Designing a minibinder for a Micromonospora antibiotic biosynthesis monooxygenase

The starting design is a helical minibinder of 79 residues that lays its second helix against an antibiotic biosynthesis monooxygenase from Micromonospora. All structures and effects on binding are computed, not measured.

Target: MTSNEHVLPDDLVPAEVLASTSPIAISSLARLKPGKSDDEMQKAFTAMMSAAREEEGCEQYAIHATLGQPGVYAFYERWSSGADLLRHMQNPSLRTYHGQFFKNLDVEIEWLRPLDA

Starting binder: MTPEEMVREAAKELDTSGRWWLYYEYGLALLRIEQWEKKHGEPMSEEDKQAAVQKMIDRVLLFLSNDDMDVDEYDALEN

Predicted structure:
């Protein structure tokens, strides 16, 4: 094992995303799972945004509470390459907050190619 | 069964977020194996890799299935 590409299965992250040498964006919705609480998620969200914005290759990282759907959060992320995104996804500095996130919220992810002018 | 096959098998029973967490933790397990190998100047045996990855899988599954366990309690299991 010598390559980060071997860590993620194709059905979680498309191969074309990981291979991209141009920017990749992500639009996702995270929904509170049945029976779970988001009482402590504000601290996790704040930490996740602060840390991600300091990572090399992070161009945008924003988390939004939806105005009409309690427990539903919208993410927009932009990374300069698939390699930078992979490094972010494997970054151990946020392990505590990522654990809280994935335990309590389920996600739908849209992988995006920015249409830059 | 290779470590990667063990992880893929475990992932079959998880929802999307559980699979993200499992693979995130697998990436950390591989990094720790790599660090061990660099420190010792030799490759870790396949048996030892399998044991390390199985321990990670067991810990992940416990965390995801235990509604009362927070991440601090989960991190304590690593030690």
């Amino acid at each position: 094992m010598t390559s980060n590409e071997h860590v993620l299965p194709d059905d979680l992250v498309p191969a074309e995303v990981l291979a991209s040498t141009s920017p990749i964006a992500i639009s996702s919705l995270a929904r509170l799972k049945p029976g779970k609480s988001d009482d402590e998620m504000q601290k996790a969200f704040t930490a996740m945004m602060s840390a991600a914005r300091e990572e090399e290759g992070c161009e945008q990282y924003a988390i939004h509470a939806t105005l009409g759907q309690p427990g539903v959060y919208a993410f927009y992320e932009r990374w300069s390459s698939g390699a930078d995104l992979l490094r972010h996804m494997q970054n151990p500095s946020l392990r505590t907050y990522h654990g809280q996130f994935f335990k309590n919220l389920d996600v739908e992810i849209e992988w995006l190619r920015p249409l830059d002018a | 069964m290779t470590p990667e096959e063990m992880v893929r098998e475990a992932a079959k029973e998880l929802d999307t977020s559980g699979r993200w967490w499992l693979y995130y933790e697998y990436g950390l397990a591989l990094l720790r194996i790599e660090q061990w190998e660099k420190k010792h100047g030799e490759p870790m045996s396949e048996e030892d890799k399998q044991a390390a990855v199985q321990k990670m899988i067991d810990r992940v599954l416990l965390f995801l299935s235990n509604d009362d366990m927070d991440v601090d309690e989960y991190d304590a299991l690593e030690n």

On that helix, binder Trp20 sits among hydrophobic side chains, including target Phe102 and Ile109, while binder Ser17 hydrogen-bonds to a target strand. Binder Glu25, Asp75 and Glu78 form salt bridges with target Arg95. Each variant edits the best binder so far, called the reference.

Q: Will p.Trp21Phe with p.Gly27Ala let the binder engage the target more strongly?

A: Yes, more strongly, by prediction, and both edits enter the reference. The smaller ring gives up target Arg95 but keeps His98, Gly99 and Phe102. The alanine reaches target Gln90 and may also steady the helix. Either edit could be responsible.

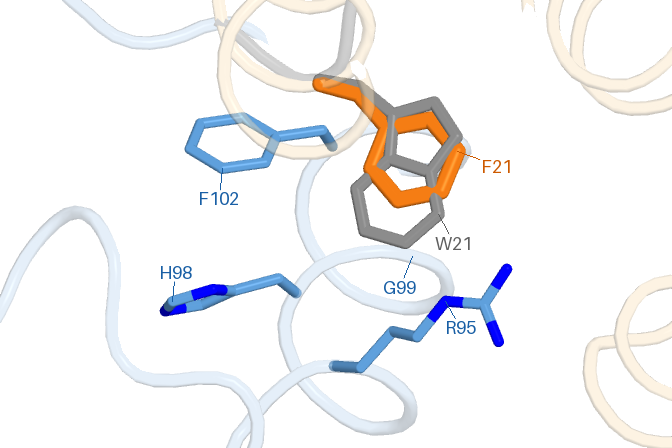
The p.Trp21Phe edit, old side chain gray and new orange, with target Arg95, His98, Gly99 and Phe102 in blue. Here and below, any dashes link polar atoms that lie close in one sampled model; the text counts only contacts that most of the models share.

Q: Would p.Ser17Arg, p.Arg19Asn and p.Asp75Gln hurt the binder's grip?

A: Yes, predicted binding weakens greatly, and the variant cannot be placed reliably. Plausibly it misses the serine's hydrogen bond to target Leu105 and the salt bridges to target Asp11 and Arg95.

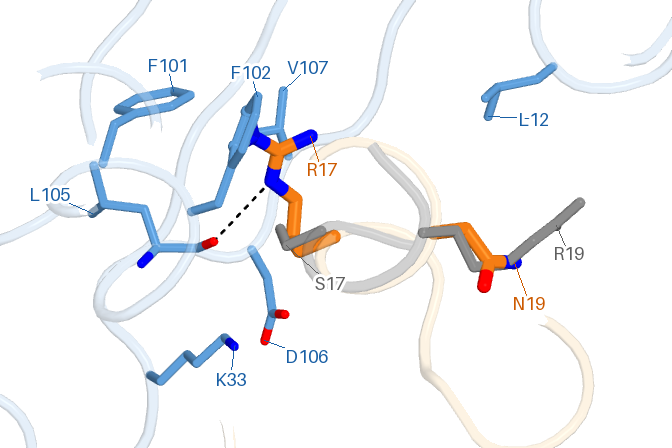
The p.Ser17Arg and p.Arg19Asn edits near target Leu12, Phe102 and Leu105.

Q: Is the variant with p.Asp15Tyr, p.Tyr23Thr and p.Leu28Phe a poorer binder than the reference?

A: Yes, it is predicted to be far poorer. Its position is uncertain, so we can only suspect the loss of the aspartate's salt bridge to target Lys33, or of the old tyrosine's packing against target Pro9 and Leu12.

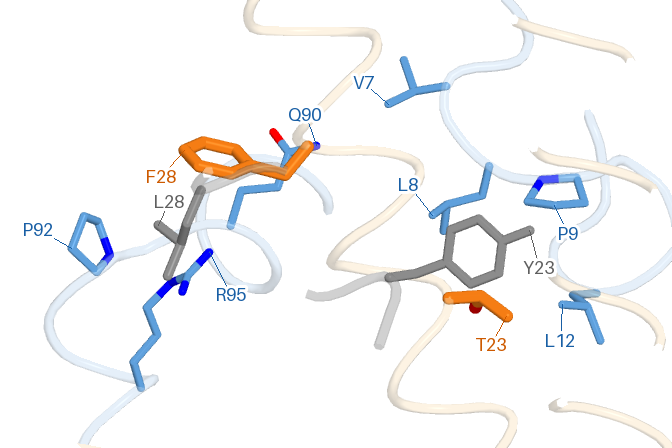
The p.Tyr23Thr and p.Leu28Phe edits near target Pro9, Leu12 and Arg95.

Q: Is binding impaired by p.Phe21Asp with p.Phe63Asp?

A: Yes, modelled binding is severely impaired, and no dependable arrangement emerges. Both rings normally lie against the target helix around Gly99, where burying charged carboxylates is probably costly.

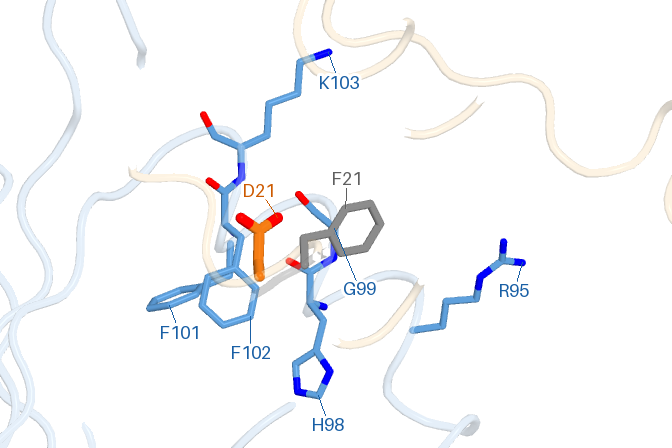
The p.Phe21Asp edit laid onto the reference pose, with target His98, Gly99 and Phe102.

Q: Will p.Asp15Asn with p.Tyr26Arg make the binder hold on more strongly?

A: No, it is expected to hold less strongly. The neutral asparagine loses the salt bridge to target Lys33. The arginine trades ring packing on target Val7 for a backbone hydrogen bond, and binder Leu30 also leaves that valine. The new bond apparently does not repay these losses.

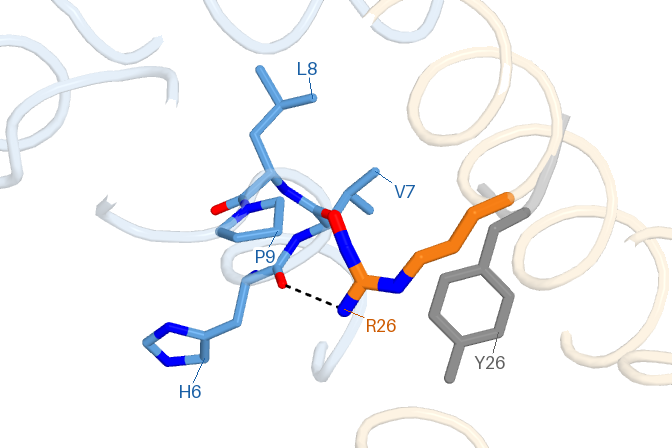
The p.Tyr26Arg edit beside target His6, Val7, Leu8 and Pro9.

Q: Would p.Trp20Ala, p.Val71Asp and p.Glu78Asp loosen the grip?

A: Yes, they weaken computed binding. Of the tryptophan's broad hydrophobic patch, alanine reaches only target Phe102. Binder Asp71 hydrogen-bonds to target Gln100, and binder Asp78 keeps its salt bridge, so lost packing is the likeliest cause.

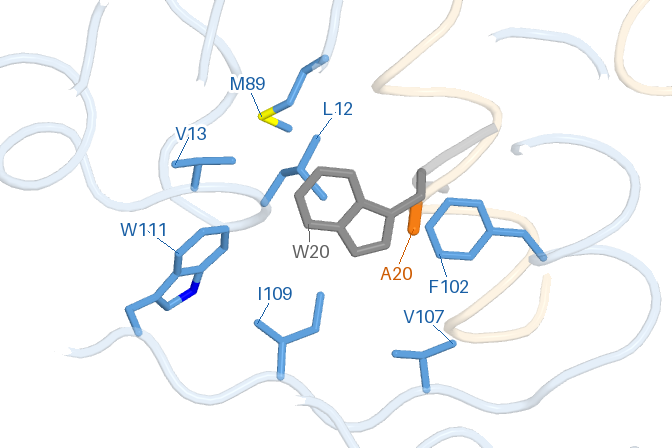
The p.Trp20Ala edit with target Leu12, Phe102, Ile109 and Trp111.

Q: Do p.Glu25Arg and p.Phe63Tyr make a poorer binder?

A: Yes, a poorer one in the prediction. The tyrosine adds a hydrogen bond to the backbone of target Gly99. However, the arginine puts a positive charge where target Arg95 had a salt-bridge partner, which may outweigh that bond.

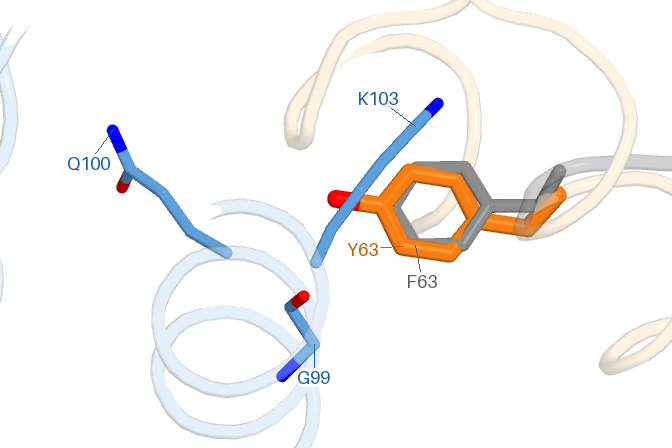
The p.Phe63Tyr edit beside target Gly99, Gln100 and Lys103.

Q: Is binding impaired by p.Trp20Leu with p.Glu78Asp?

A: Not at all; predicted binding is greatly enhanced, and this variant becomes the reference. Leucine covers less than tryptophan but retains target Leu12, Phe102 and Ile109, while the aspartate still pairs with target Arg95. Binder Arg8 and Tyr23 gain polar contacts with target Asp10 and Asp11, respectively. Since p.Glu78Asp also appears in a losing variant, a better fit of leucine is a reasonable but unproven explanation.

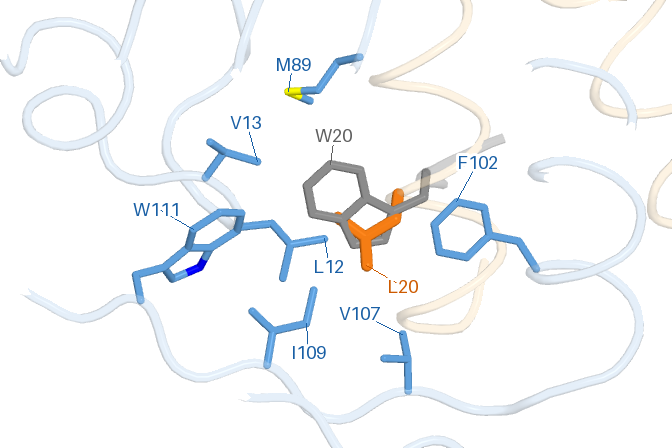
The p.Trp20Leu edit with target Leu12, Phe102, Val107 and Ile109.

Q: Will p.Ser17Leu with p.Tyr23Ile strengthen engagement?

A: No, the modelled binder engages far less strongly. The leucine side chain cannot replace the serine's hydrogen bonds to the backbone of target Leu105 and Val107. The isoleucine reaches target Val13 but drops a hydrogen bond to target Asp11. Either loss could matter.

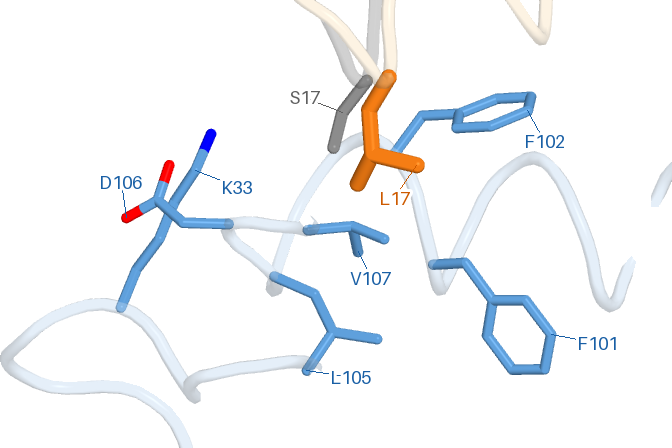
The p.Ser17Leu edit beside target Phe102, Leu105 and Val107.

Q: Would p.Tyr23Ile, p.Leu28Tyr and p.Phe63Tyr hurt the grip?

A: No, they improve the predicted grip, and all three join the reference. Binder Ile23 rests on target Leu12 and Val13, binder Tyr28 spans target Gln90, Pro92 and Arg95, and binder Tyr63 bonds to the backbone of target Gly99. No edit earns the credit alone, but the isoleucine's presence here points to p.Ser17Leu as the previous variant's problem.

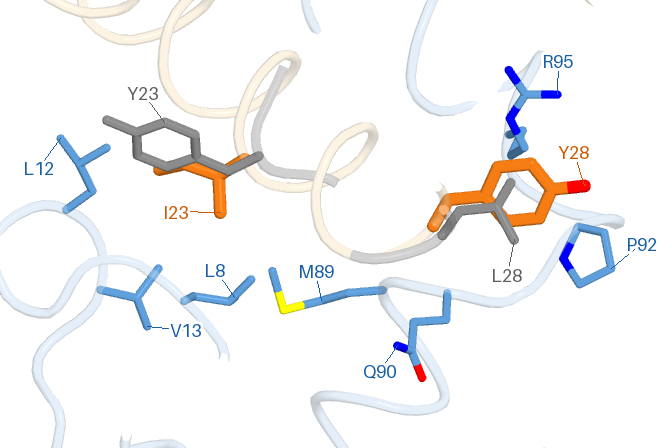
The p.Tyr23Ile and p.Leu28Tyr edits with target Leu12, Val13, Gln90, Pro92 and Arg95.

Q: Is the variant with p.Ser17Asn and p.Tyr28Asn a poorer binder than the reference?

A: Yes, it is computed to be poorer. Binder Asn17 still hydrogen-bonds to the target backbone, but binder Leu20 loses target Val107 and Ile109, and binder Asn28 misses target Pro92. Reduced packing may explain the decline.

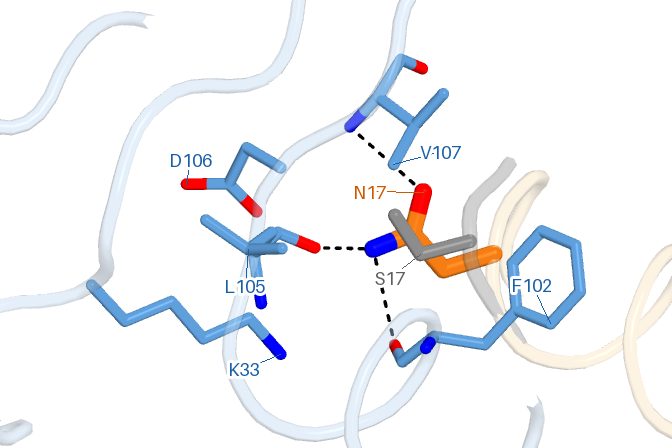
The p.Ser17Asn edit beside target Phe102, Leu105 and Val107.

Q: Is binding impaired by p.Phe21Tyr with p.Ala27Ile?

A: Yes, heavily, by prediction. The tyrosine keeps the same neighbours, and the isoleucine adds target Leu8, Leu86 and Met89, yet binder Arg8 loses its salt bridges to target Asp10 and Asp11. Extra bulk may disturb the fit, though the local contacts do not explain so large a fall.

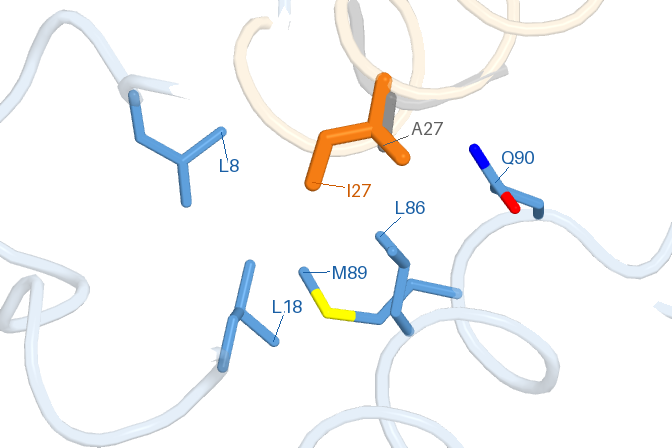
The p.Ala27Ile edit among target Leu8, Leu86, Met89 and Gln90.

Q: Will p.Glu25Gly with p.Leu31Phe let the binder engage more strongly?

A: No, less strongly, as modelled. Glycine forfeits the salt bridge to target Arg95 and may loosen the helix, while phenylalanine simply meets target Gln90 as leucine does.

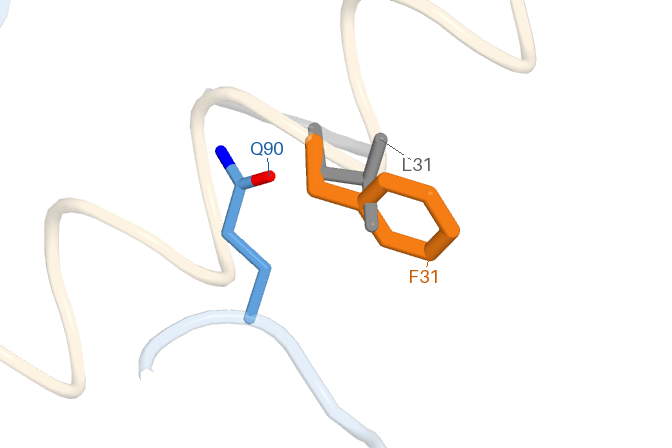
The p.Leu31Phe edit beside target Gln90.

Q: Would p.Ser17Met with p.Phe21Arg harm the binder's hold?

A: Yes, predicted binding drops sharply. Methionine lacks the serine's hydrogen bonds to the target strand. The arginine abandons target His98 and Gly99 and brings a like charge near target Arg95. Both edits plausibly contribute.

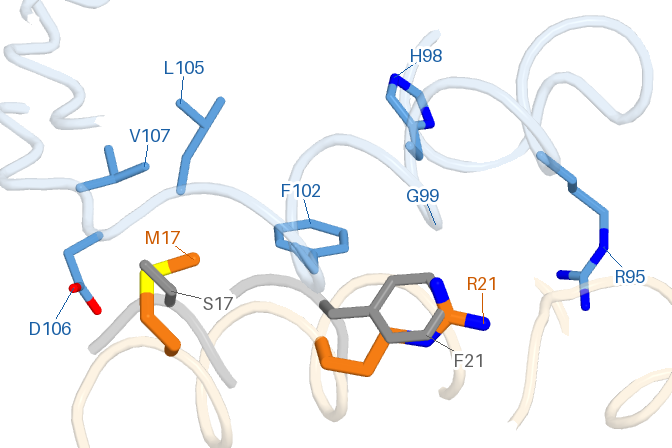
The p.Ser17Met and p.Phe21Arg edits with target Arg95, Phe102 and Val107.

Q: Do p.Ser17Tyr, p.Ile23Tyr and p.Tyr28Asp give a poorer binder?

A: Yes, a far poorer one is predicted, and the binder shifts position. Binder Tyr23 regains its bond to target Asp11, but binder Tyr17 replaces hydrogen bonds with bulky packing, and binder Asp28 makes no lasting contact. The shift may reflect crowding at binder position 17.

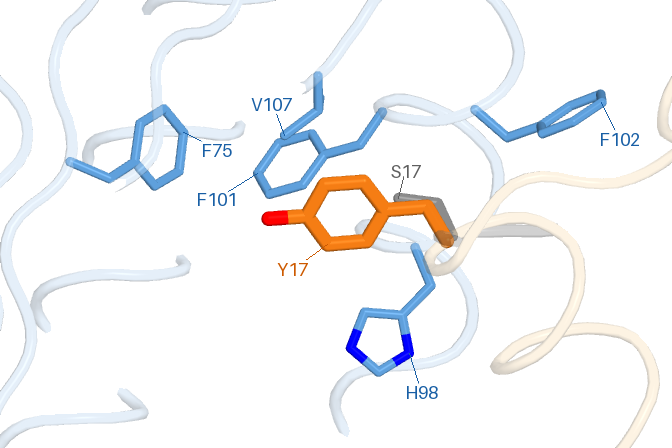
The p.Ser17Tyr edit, old binder laid onto the new pose, with target His98, Phe101, Phe102 and Val107.

Q: Is binding impaired by p.Ser17Asp, p.Leu31Arg and p.Leu64Ile?

A: Yes, computed binding is impaired. The aspartate pairs with target Lys33 but loses the backbone bonds and sits near negatively charged target Asp106. The isoleucine lets go of target Lys103. The arginine's added contact with target Pro92 seems insufficient compensation.

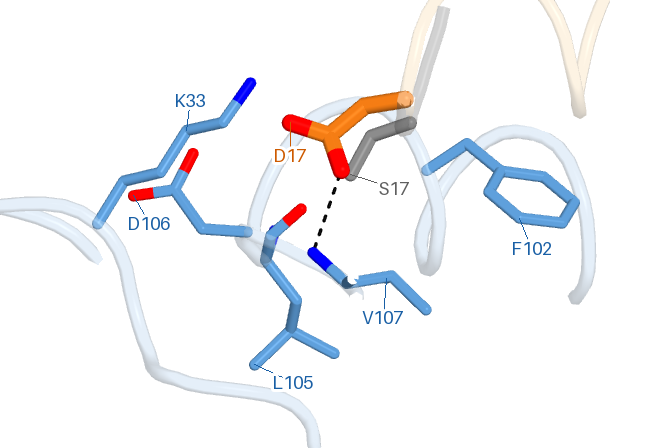
The p.Ser17Asp edit near target Lys33, Leu105, Asp106 and Val107.

Q: Will p.Leu31Pro with p.Asp75Thr make the binder engage more strongly?

A: No, about as strongly in the prediction, so the reference stays. Proline keeps contact with target Gln90, and threonine touches target Arg95 without a salt bridge. The binder's other acids may suffice there, but the contacts do not explain why a proline in the helix is tolerated.

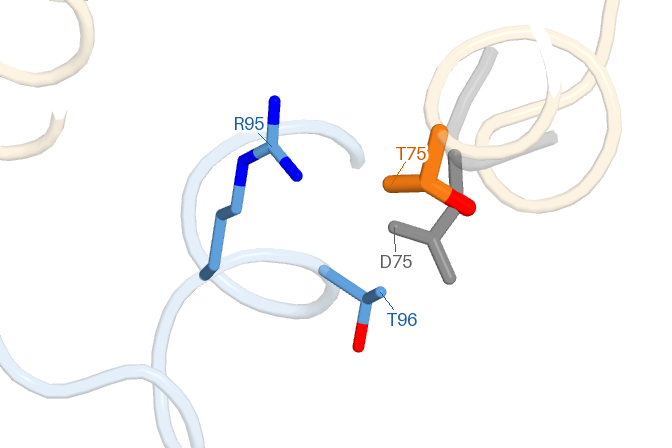
The p.Asp75Thr edit beside target Arg95 and Thr96.

Q: Would p.Glu4Phe with p.Phe21Met hurt the grip?

A: No, binding is expected to hold steady, and neither edit is kept. The new phenylalanine adds target Leu8, while methionine keeps target Gly99 and Phe102 but loses His98. These changes may be minor, or may cancel.

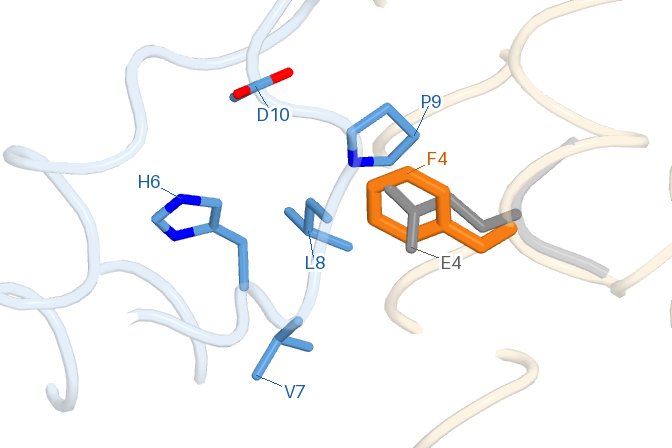
The p.Glu4Phe edit beside target Leu8 and Pro9.

The best design overall carries p.Trp20Leu, p.Trp21Phe, p.Tyr23Ile, p.Gly27Ala, p.Leu28Tyr, p.Phe63Tyr and p.Glu78Asp, and is predicted to bind far better than the start.

Final binder: MTPEEMVREAAKELDTSGRLFLIYEYAYALLRIEQWEKKHGEPMSEEDKQAAVQKMIDRVLLYLSNDDMDVDEYDALDN

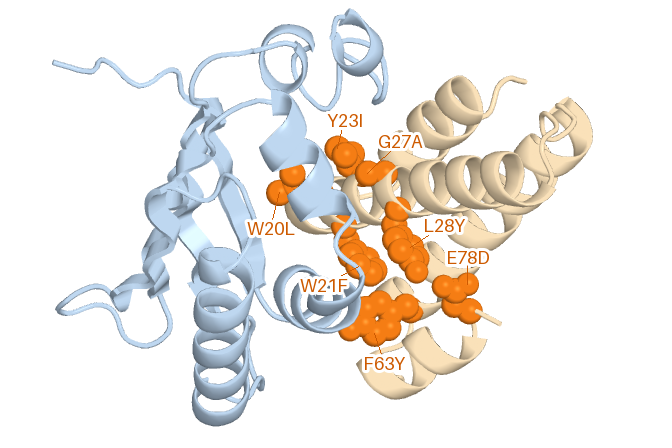
The final complex, target pale blue and binder pale orange, with side chains that differ from the start as orange spheres.

For this target, the predictions favor a binder helix with moderately sized hydrophobic side chains: leucine at 20 and phenylalanine, or perhaps methionine, at 21 against target Phe102, isoleucine at 23 against target Leu12 and Val13, and a small alanine at 27. Around these, they favor binder Ser17 bonding to the target strand's backbone, tyrosines at binder positions 28 and 63, and acids at binder positions 25 and 78 facing target Arg95.

Because the edits come in groups, each preference is an inference. The most consistent is to keep binder Ser17, since every variant replacing it fares worse. The predictions also argue against giving the binder a charge at 21, alanine at 20, bulk at 27, a short polar side chain at 28, or no acid at 25.